Single and paired mutations in a 68-residue minibinder against a Micrococcales nucleotidyltransferase domain-containing protein

The target is a polymerase nucleotidyl transferase domain-containing protein from Micrococcales, shown here as a sequence that may be one domain of it.

Target sequence: MIPGFDASTDALPCGRFPATIAEVHGALVEPFGTASSRQEIWSEWIDATAVLRQHVPVAVAWIGGSFTTTKPAPADIDVVYWVEDSQLVEARDSPESARVLQLFSMPGVLKSHGLRVDAYVVPWVSNPTAAPRDANDVAYCQERGYWDDLWLRQRAGTKGASPVRLDSIPRRGYLEVTLDGY

Starting binder sequence: MSFPEEYRERARELYSRLEEESGGDLDRFKELVDEYIDDSLFMLFFLIAVAANDPDRYPEVRKHLRSR

Backbone model:
Amino acid sequence: MIPGFDASTDALPCGRFPATIAEVHGALVEPFGTASSRQEIWSEWIDATAVLRQHVPVAVAWIGGSFTTTKPAPADIDVVYWVEDSQLVEARDSPESARVLQLFSMPGVLKSHGLRVDAYVVPWVSNPTAAPRDANDVAYCQERGYWDDLWLRQRAGTKGASPVRLDSIPRRGYLEVTLDGY
Amino acid sequence: MSFPEEYRERARELYSRLEEESGGDLDRFKELVDEYIDDSLFMLFFLIAVAANDPDRYPEVRKHLRSR
């Protein structure tokens, strides 16, 4: 279930909230009306995600940025797709799948071609032990922490303003949508 | 021209060709699309081309392609 927006930030409250595709649509698309650009961005994201999933299993998608705020007309939807590292290796053996992965891994490229999806495909690593086993496990933990921290931040100032301490403080939330599962 | 720009141009050219061949008839257009689009990535670029050229028919064409 997605919590209501926090009036002090005009965004989701601090945290990562599990949600279904239907819940995200009901919370972040429907309330903004049928004429909202959110309708078009939503369709574009659904179509792009379906294409990616035809080539690799995608465990979950993290949705952040202005799409998870009260902003009436976000320019795009910001998405991190978590794909198991072994599945990425396997997919790159097929030229068609490698091309799809390339498209989704190039920041800003989907948007430059008319899909308002700012996508990242990031490997997750299955490690059942309590601690990282090697440098590769550490690198995965760093990626997980980086994206979580990024999606919890909110800029205090306008675009281009110098950073302030408040910009580093976890104070807004983002969504985790389960697709194919871990 | 390189990927992904090649896909965008091919999709735009295909849209124009099928619009002409269908004579503006949506049912014929959808029938022609089925003959030419079997690649999911190319389908995505084709839907972008439909949205750009004829937003009114985009929802029906999208629905058709998704149902395949």

The structures and the effects on binding described here are all computed, drawn from a structure prediction model and its view of the interface, and none has been confirmed by experiment.

The first mutant is R8F/L44M, made on the starting design. Binder R8, in helix 1, lies at the edge of the interface, grazing target S112 and H113. Binder L44, in helix 3, packs against target D47, A48, V51 and L115. What happens to binding with R8F/L44M is that it is predicted to go down, so the starting design remains the running best. Neither new side chain is placed with confidence. The pair loses a positive charge at position 8 and swaps leucine for the more flexible methionine at position 44, and the two effects cannot be separated here.

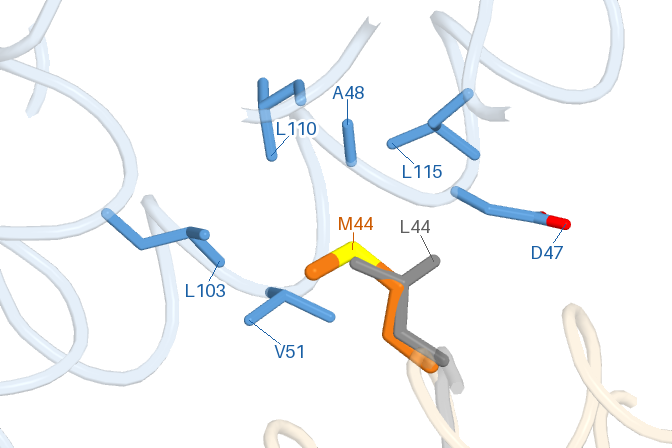
Close-up of L44M, with the old side chain in gray, the new one in orange and target residues including D47, A48, V51 and L115 in blue. Throughout, dashed lines are the polar contacts of just the one model drawn; the text follows the consensus of the predictions, so the two can differ.

The next mutant, R62T, changes helix 4 of the binder. R62 packs on target S43 and D47 and forms a salt bridge with D47. Introducing R62T into the binder is predicted to lower its affinity for the target, and the mutation is not kept. The model does not settle on a position for T62. Threonine is short and uncharged, so the likely cost is the loss of an ionic partner for the acidic D47.

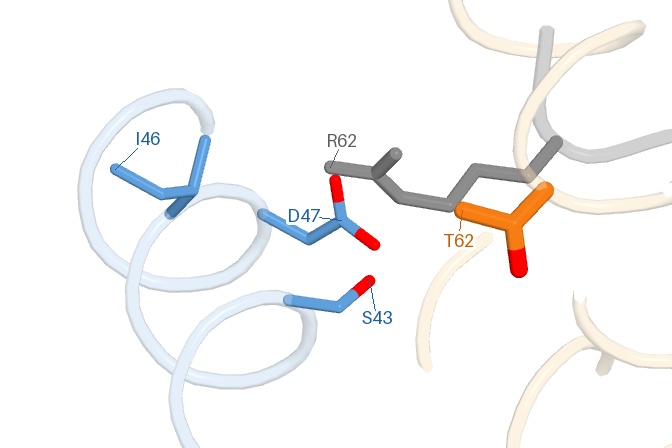
Close-up of R62T, with target residues S43, I46 and D47.

L44I returns to helix 3 and tests position 44 alone. The leucine it replaces sits against target D47, A48, V51 and L115. After L44I, the binder is expected to show a loss in affinity relative to the running best, which stays unchanged. I44 has no reliably modelled position. Isoleucine is as greasy as leucine and of the same size, so the probable difference is shape: its branch lies closer to the backbone, which may suit this patch less well.

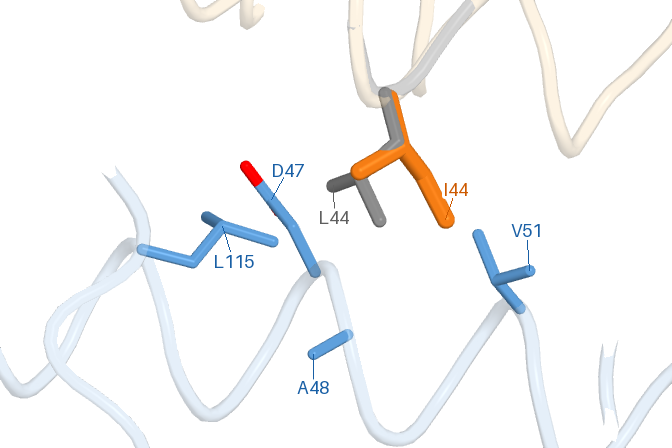
Close-up of L44I, the mutant laid onto the earlier design's pose, with target residues D47, A48, V51 and L115.

The mutant L47H/Y58M alters two peripheral positions. Binder L47, in helix 3, makes only slight contact with target D47, and binder Y58, in helix 4, lightly touches target S43 and D47. Once L47H/Y58M is introduced, the interaction between this binder and the target is predicted to weaken, and the running best stands. Neither H47 nor M58 is confidently placed. With such light contacts before and no clear ones after, the contacts do not explain the loss, nor which mutation causes it.

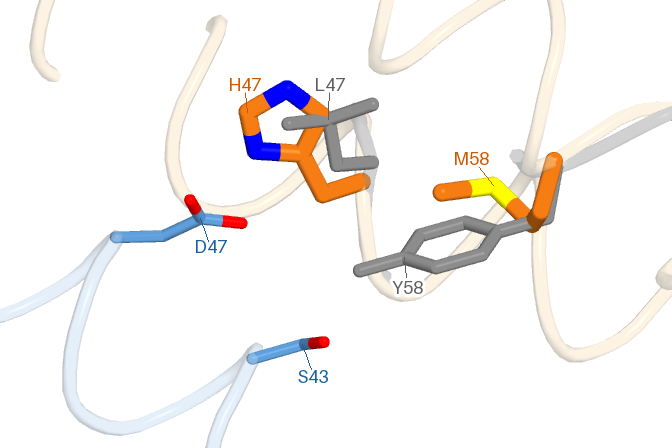
Close-up of Y58M and L47H, the mutant laid onto the earlier design's pose, with target residues S43 and D47.

L44F puts an aromatic ring at binder position 44, where the leucine fills a space lined by target D47, A48, V51 and L115. Mutation set L44F; predicted standing against the running best: underperforms it. The starting design is therefore retained. The ring of F44 is not given a dependable position. Phenylalanine is still hydrophobic but bulkier than leucine, and a likely reading is that the patch does not readily accommodate the extra size.

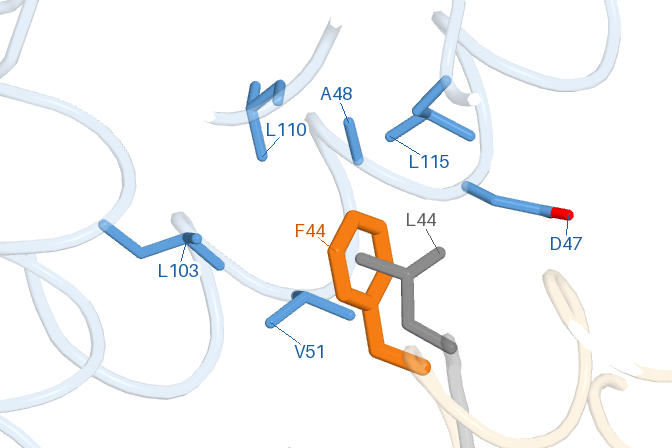
Close-up of L44F, with target residues including D47, A48, V51, L103 and L115.

R62M keeps a long side chain at binder position 62 but removes its charge. The arginine packs on target S43 and D47 and is salt-bridged to D47. Consider R62M, which is predicted to worsen binding, leaving the running best as it was. M62 is left without a trusted placement. Together with R62T, this suggests that length alone is not enough at position 62, and that the positive charge facing D47 matters.

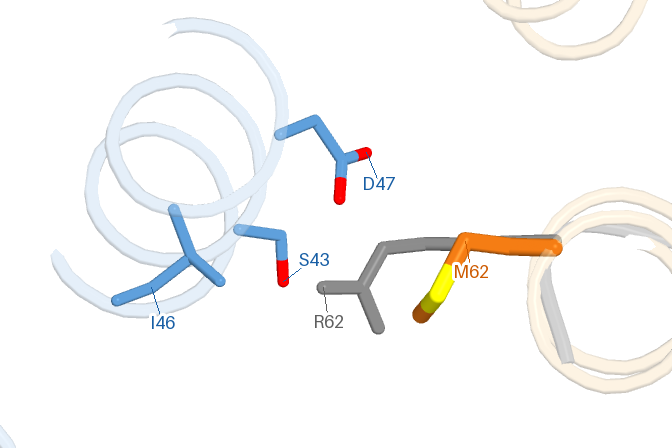
Close-up of R62M, the mutant laid onto the earlier design's pose, with target residues S43, I46 and D47.

The mutant P4F/R62Q joins a change at the start of helix 1 to another at position 62. Binder P4 packs on target L103, V109 and H113, while binder R62 has its packing on S43 and D47 and its salt bridge with D47. What happens to binding with P4F/R62Q is that it is predicted to go down, and neither mutation is carried forward. Both new side chains lack a confident position. Glutamine is polar but uncharged, so the loss of the salt bridge probably contributes; the share owed to P4F is unknown.

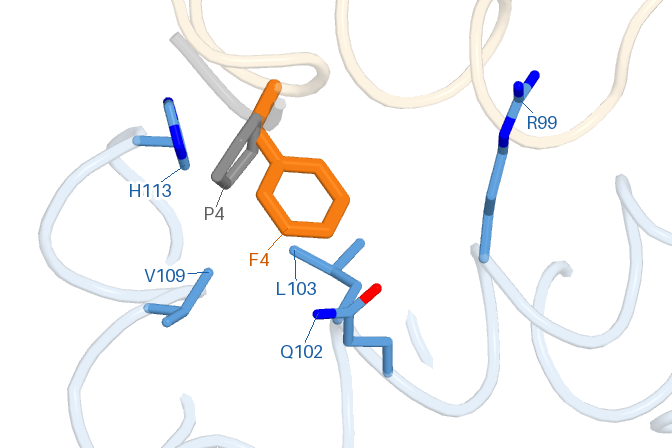
Close-up of P4F, with target residues R99, Q102, L103, V109 and H113.

A52E changes a helix 3 residue of the binder that has no lasting contact with the target. Introducing A52E into the binder is predicted to raise its affinity for the target, and the A52E binder becomes the running best. E52 itself makes no steady contact either. The one gain appears elsewhere: the side chain of binder R8 now hydrogen-bonds to the backbone of target H113. That bond may be part of the improvement, but the contacts do not show how position 52 would bring it about.

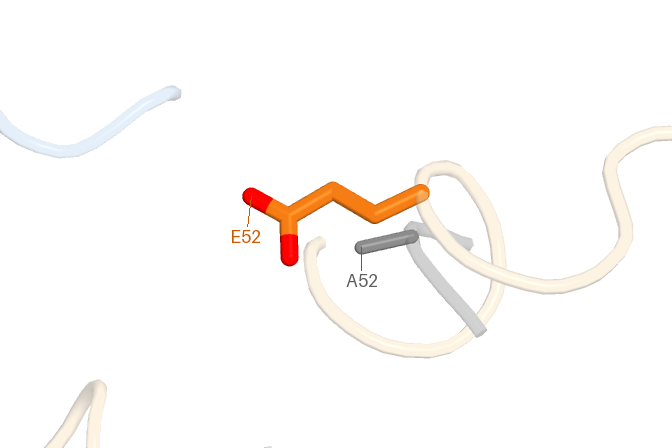
Close-up of A52E, where no target residue is close enough to be drawn.

R66L, made on the A52E binder, removes a charged residue from helix 4. Binder R66 forms a salt bridge with target D47, the same acid that R62 engages. After R66L, the binder is expected to show a large loss in affinity relative to the running best, which is kept. L66 has no well-defined position. Leucine cannot pair with an acid, so the likeliest cause is the loss of this second positive charge beside D47.

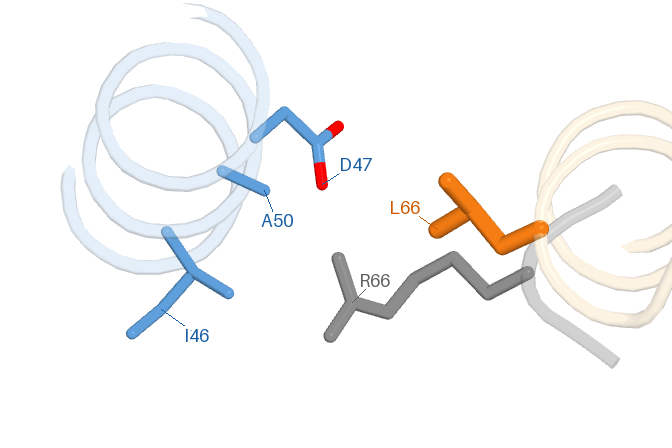
Close-up of R66L, with target residues I46, D47 and A50.

S40A trims a small polar residue in helix 3 of the binder. S40 makes a hydrogen bond to target Q54. Once S40A is introduced, the interaction between this binder and the target is predicted to weaken, and the serine stays. A40 only brushes target V51 and Q54. Alanine's side chain cannot hydrogen-bond, so the result is probably the price of leaving the polar Q54 without its partner.

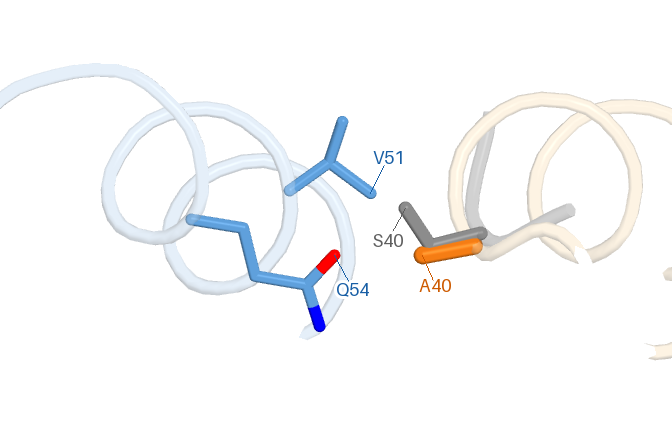
Close-up of S40A, with target residues V51 and Q54.

The mutant P4F/L44A changes helix 1 and helix 3 together. In the running best, binder P4 packs on target L103 and H113, and binder L44 packs on target D47, A48, V51 and L115. Mutation set P4F/L44A; predicted standing against the running best: underperforms it by a wide margin. The A52E binder is retained. Neither F4 nor A44 is placed with confidence. Alanine is much smaller than leucine and probably leaves the patch underfilled, although P4F may also contribute.

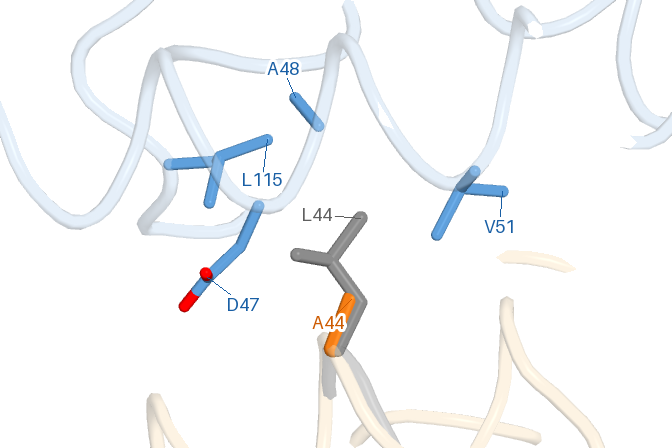
Close-up of L44A, the mutant laid onto the earlier design's pose, with target residues D47, A48, V51 and L115.

L41Q places a polar side chain in helix 3 where the binder's leucine packs on target V100. Consider L41Q, which is predicted to worsen binding greatly; the running best does not change. The model offers no firm position for Q41. The two side chains are similar in length but not in polarity, so the likely problem is a polar group set against a hydrophobic valine.

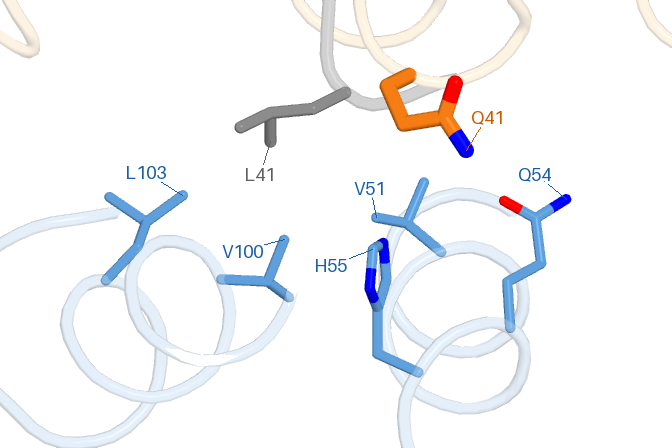
Close-up of L41Q, the mutant laid onto the earlier design's pose, with target residues V51, Q54, H55, V100 and L103.

Y58R brings a positive charge to helix 4 of the binder, at a position where the tyrosine only skims target S43, E44 and D47. What happens to binding with Y58R is that it is predicted to go up, and the A52E/Y58R binder becomes the running best. R58 hydrogen-bonds to target S43 and forms a salt bridge with target D47, while binder L44 loses its packing on target V51. The gain plausibly comes from placing a basic side chain in an acidic neighborhood.

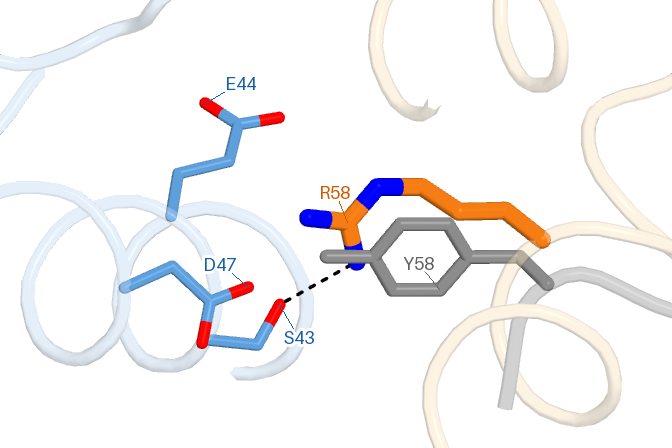
Close-up of Y58R, with target residues S43, E44 and D47.

L44S, made on the A52E/Y58R binder, tests a small polar residue at position 44. There the leucine now packs on target D47, A48 and L115. Introducing L44S into the binder is predicted to lower its affinity for the target severely, and the leucine is kept. S44 has no dependable position. Serine is both smaller and more polar than leucine, so it probably gives up most of the hydrophobic contact in this patch.

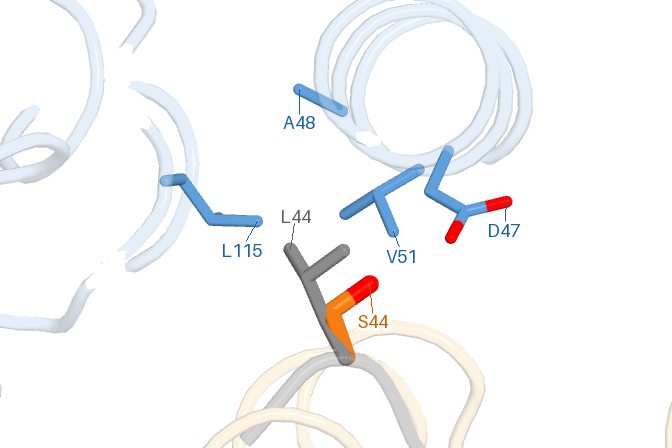
Close-up of L44S, with target residues D47, A48, V51 and L115.

E5W puts a large aromatic residue in helix 1 of the binder, where E5 makes only marginal contact with target H113. After E5W, the binder is expected to show a loss in affinity relative to the running best, so E5 remains. Yet W5 packs on target H113, and binder L44 regains its packing on target V51. The contacts therefore do not explain the result, which shows that added contact need not bring a predicted gain.

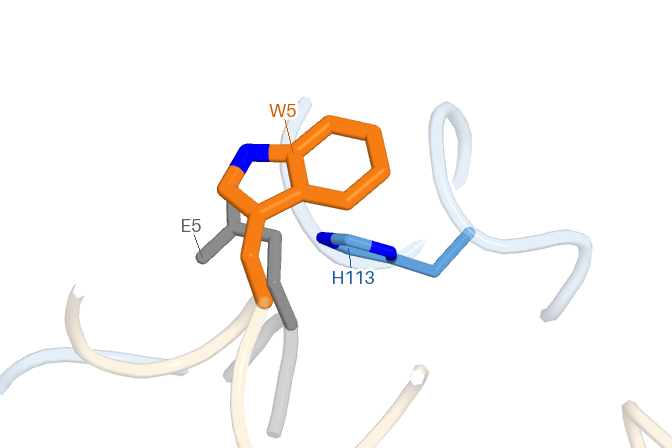
Close-up of E5W, with target residue H113.

D39P alters the loop just before helix 3 of the binder, at a residue with no steady contact with the target. Once D39P is introduced, the interaction between this binder and the target is predicted to weaken greatly, and D39 is retained. P39 touches target Q54 faintly. Binder L44 picks up packing on target V51 but loses it on L115. Proline restricts the backbone, so a disturbed start to helix 3 is one possible cause, though the contacts do not establish it.

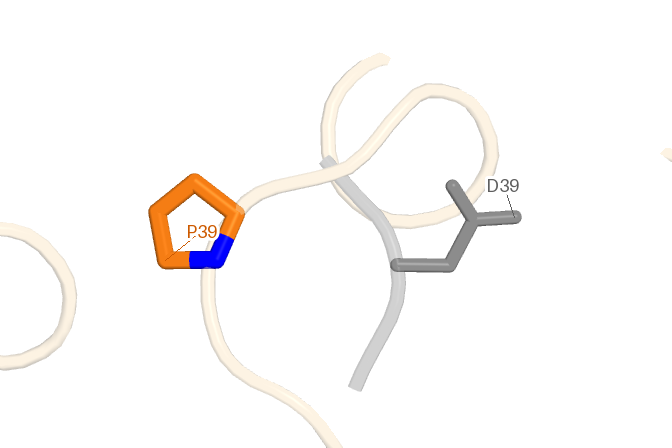
Close-up of D39P, the old binder laid onto the new pose, where no target residue is close enough to be drawn.

The mutant I48F/R62Q pairs helix 3 with helix 4. Binder I48 packs on target H113, G114 and L115; binder R62 packs on target S43 and D47 and keeps its salt bridge with D47. Mutation set I48F/R62Q; predicted standing against the running best: underperforms it by a wide margin. Neither F48 nor Q62 is positioned with confidence. Losing the charge at position 62 is a likely contributor, and the bulk of phenylalanine at position 48 may be another, but the pair does not divide the blame.

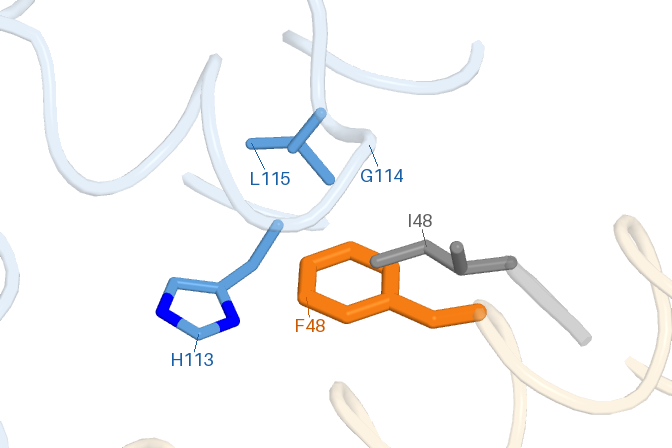
Close-up of I48F, with target residues H113, G114 and L115.

The mutant I48V/R66K makes two conservative changes. Binder I48 packs on target H113, G114 and L115, and binder R66 is salt-bridged to target D47. Consider I48V/R66K, which is predicted to improve binding greatly, and both mutations are carried forward. V48 still packs on G114 and L115 but not on H113, and K66 keeps the salt bridge with D47. Elsewhere, binder L44 regains packing on target V51, while R58 loses its salt bridge with D47 and R62 its packing on D47. Both changes preserve the character of the old residue, but the mixed contacts do not account for so large a gain, nor assign it to either mutation.

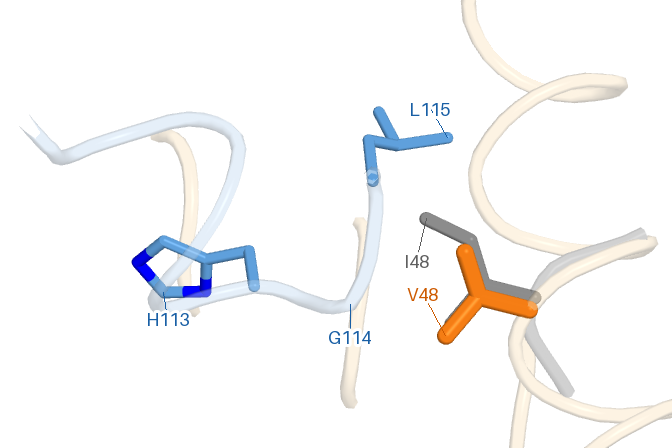
Close-up of I48V, with target residues H113, G114 and L115.

The overall best is thus the A52E/Y58R/I48V/R66K binder, predicted to be far better than the starting design.

Final binder sequence: MSFPEEYRERARELYSRLEEESGGDLDRFKELVDEYIDDSLFMLFFLVAVAENDPDRRPEVRKHLKSR

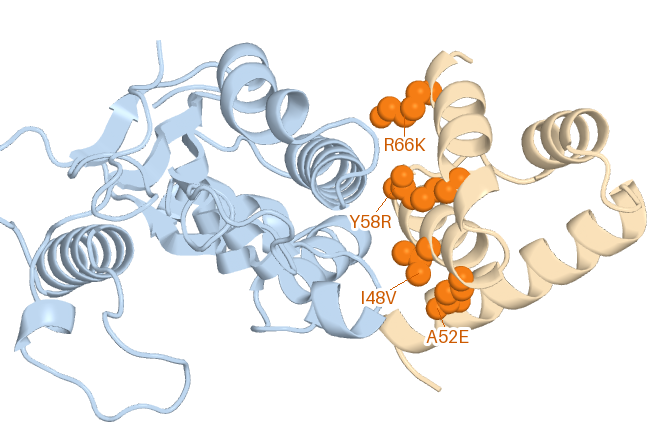
The whole final complex, with the target in pale blue, the binder in pale orange and the side chains that differ from the start as orange spheres.

For this target, the predictions favor a binder that meets two kinds of surface. The first is hydrophobic, and helix 3 of the binder covers much of it. Position 44 wants leucine, against target D47, A48, V51 and L115: isoleucine, phenylalanine and serine are each predicted to be worse alone, and methionine and alanine are worse in pairs. Position 41 also wants a hydrophobic side chain, since glutamine there is predicted to be very costly. Position 48, against target G114 and L115, accepts valine within a successful pair, whereas phenylalanine appears only in a failing one.

The second surface is acidic and centers on target D47, which helix 4 of the binder faces. Position 62 wants arginine, as threonine and methionine each weaken predicted binding and glutamine does so in both of its pairs. Position 66 wants a positive charge: leucine is strongly disfavored, while lysine keeps the salt bridge in the best binder. Position 58 gains from arginine, which still hydrogen-bonds to target S43 in the final model.

Smaller contacts count too. Serine at position 40 is worth keeping for its hydrogen bond to target Q54. Proline at position 4 packs on target L103 and H113, and phenylalanine there appears only in weaker pairs, so its own effect is unresolved. The predictions advise against proline at position 39 and tryptophan at position 5, even though the latter adds contact. The gain from A52E, which touches nothing on the target, is a reminder that residues outside the interface can matter for reasons the contacts do not reveal.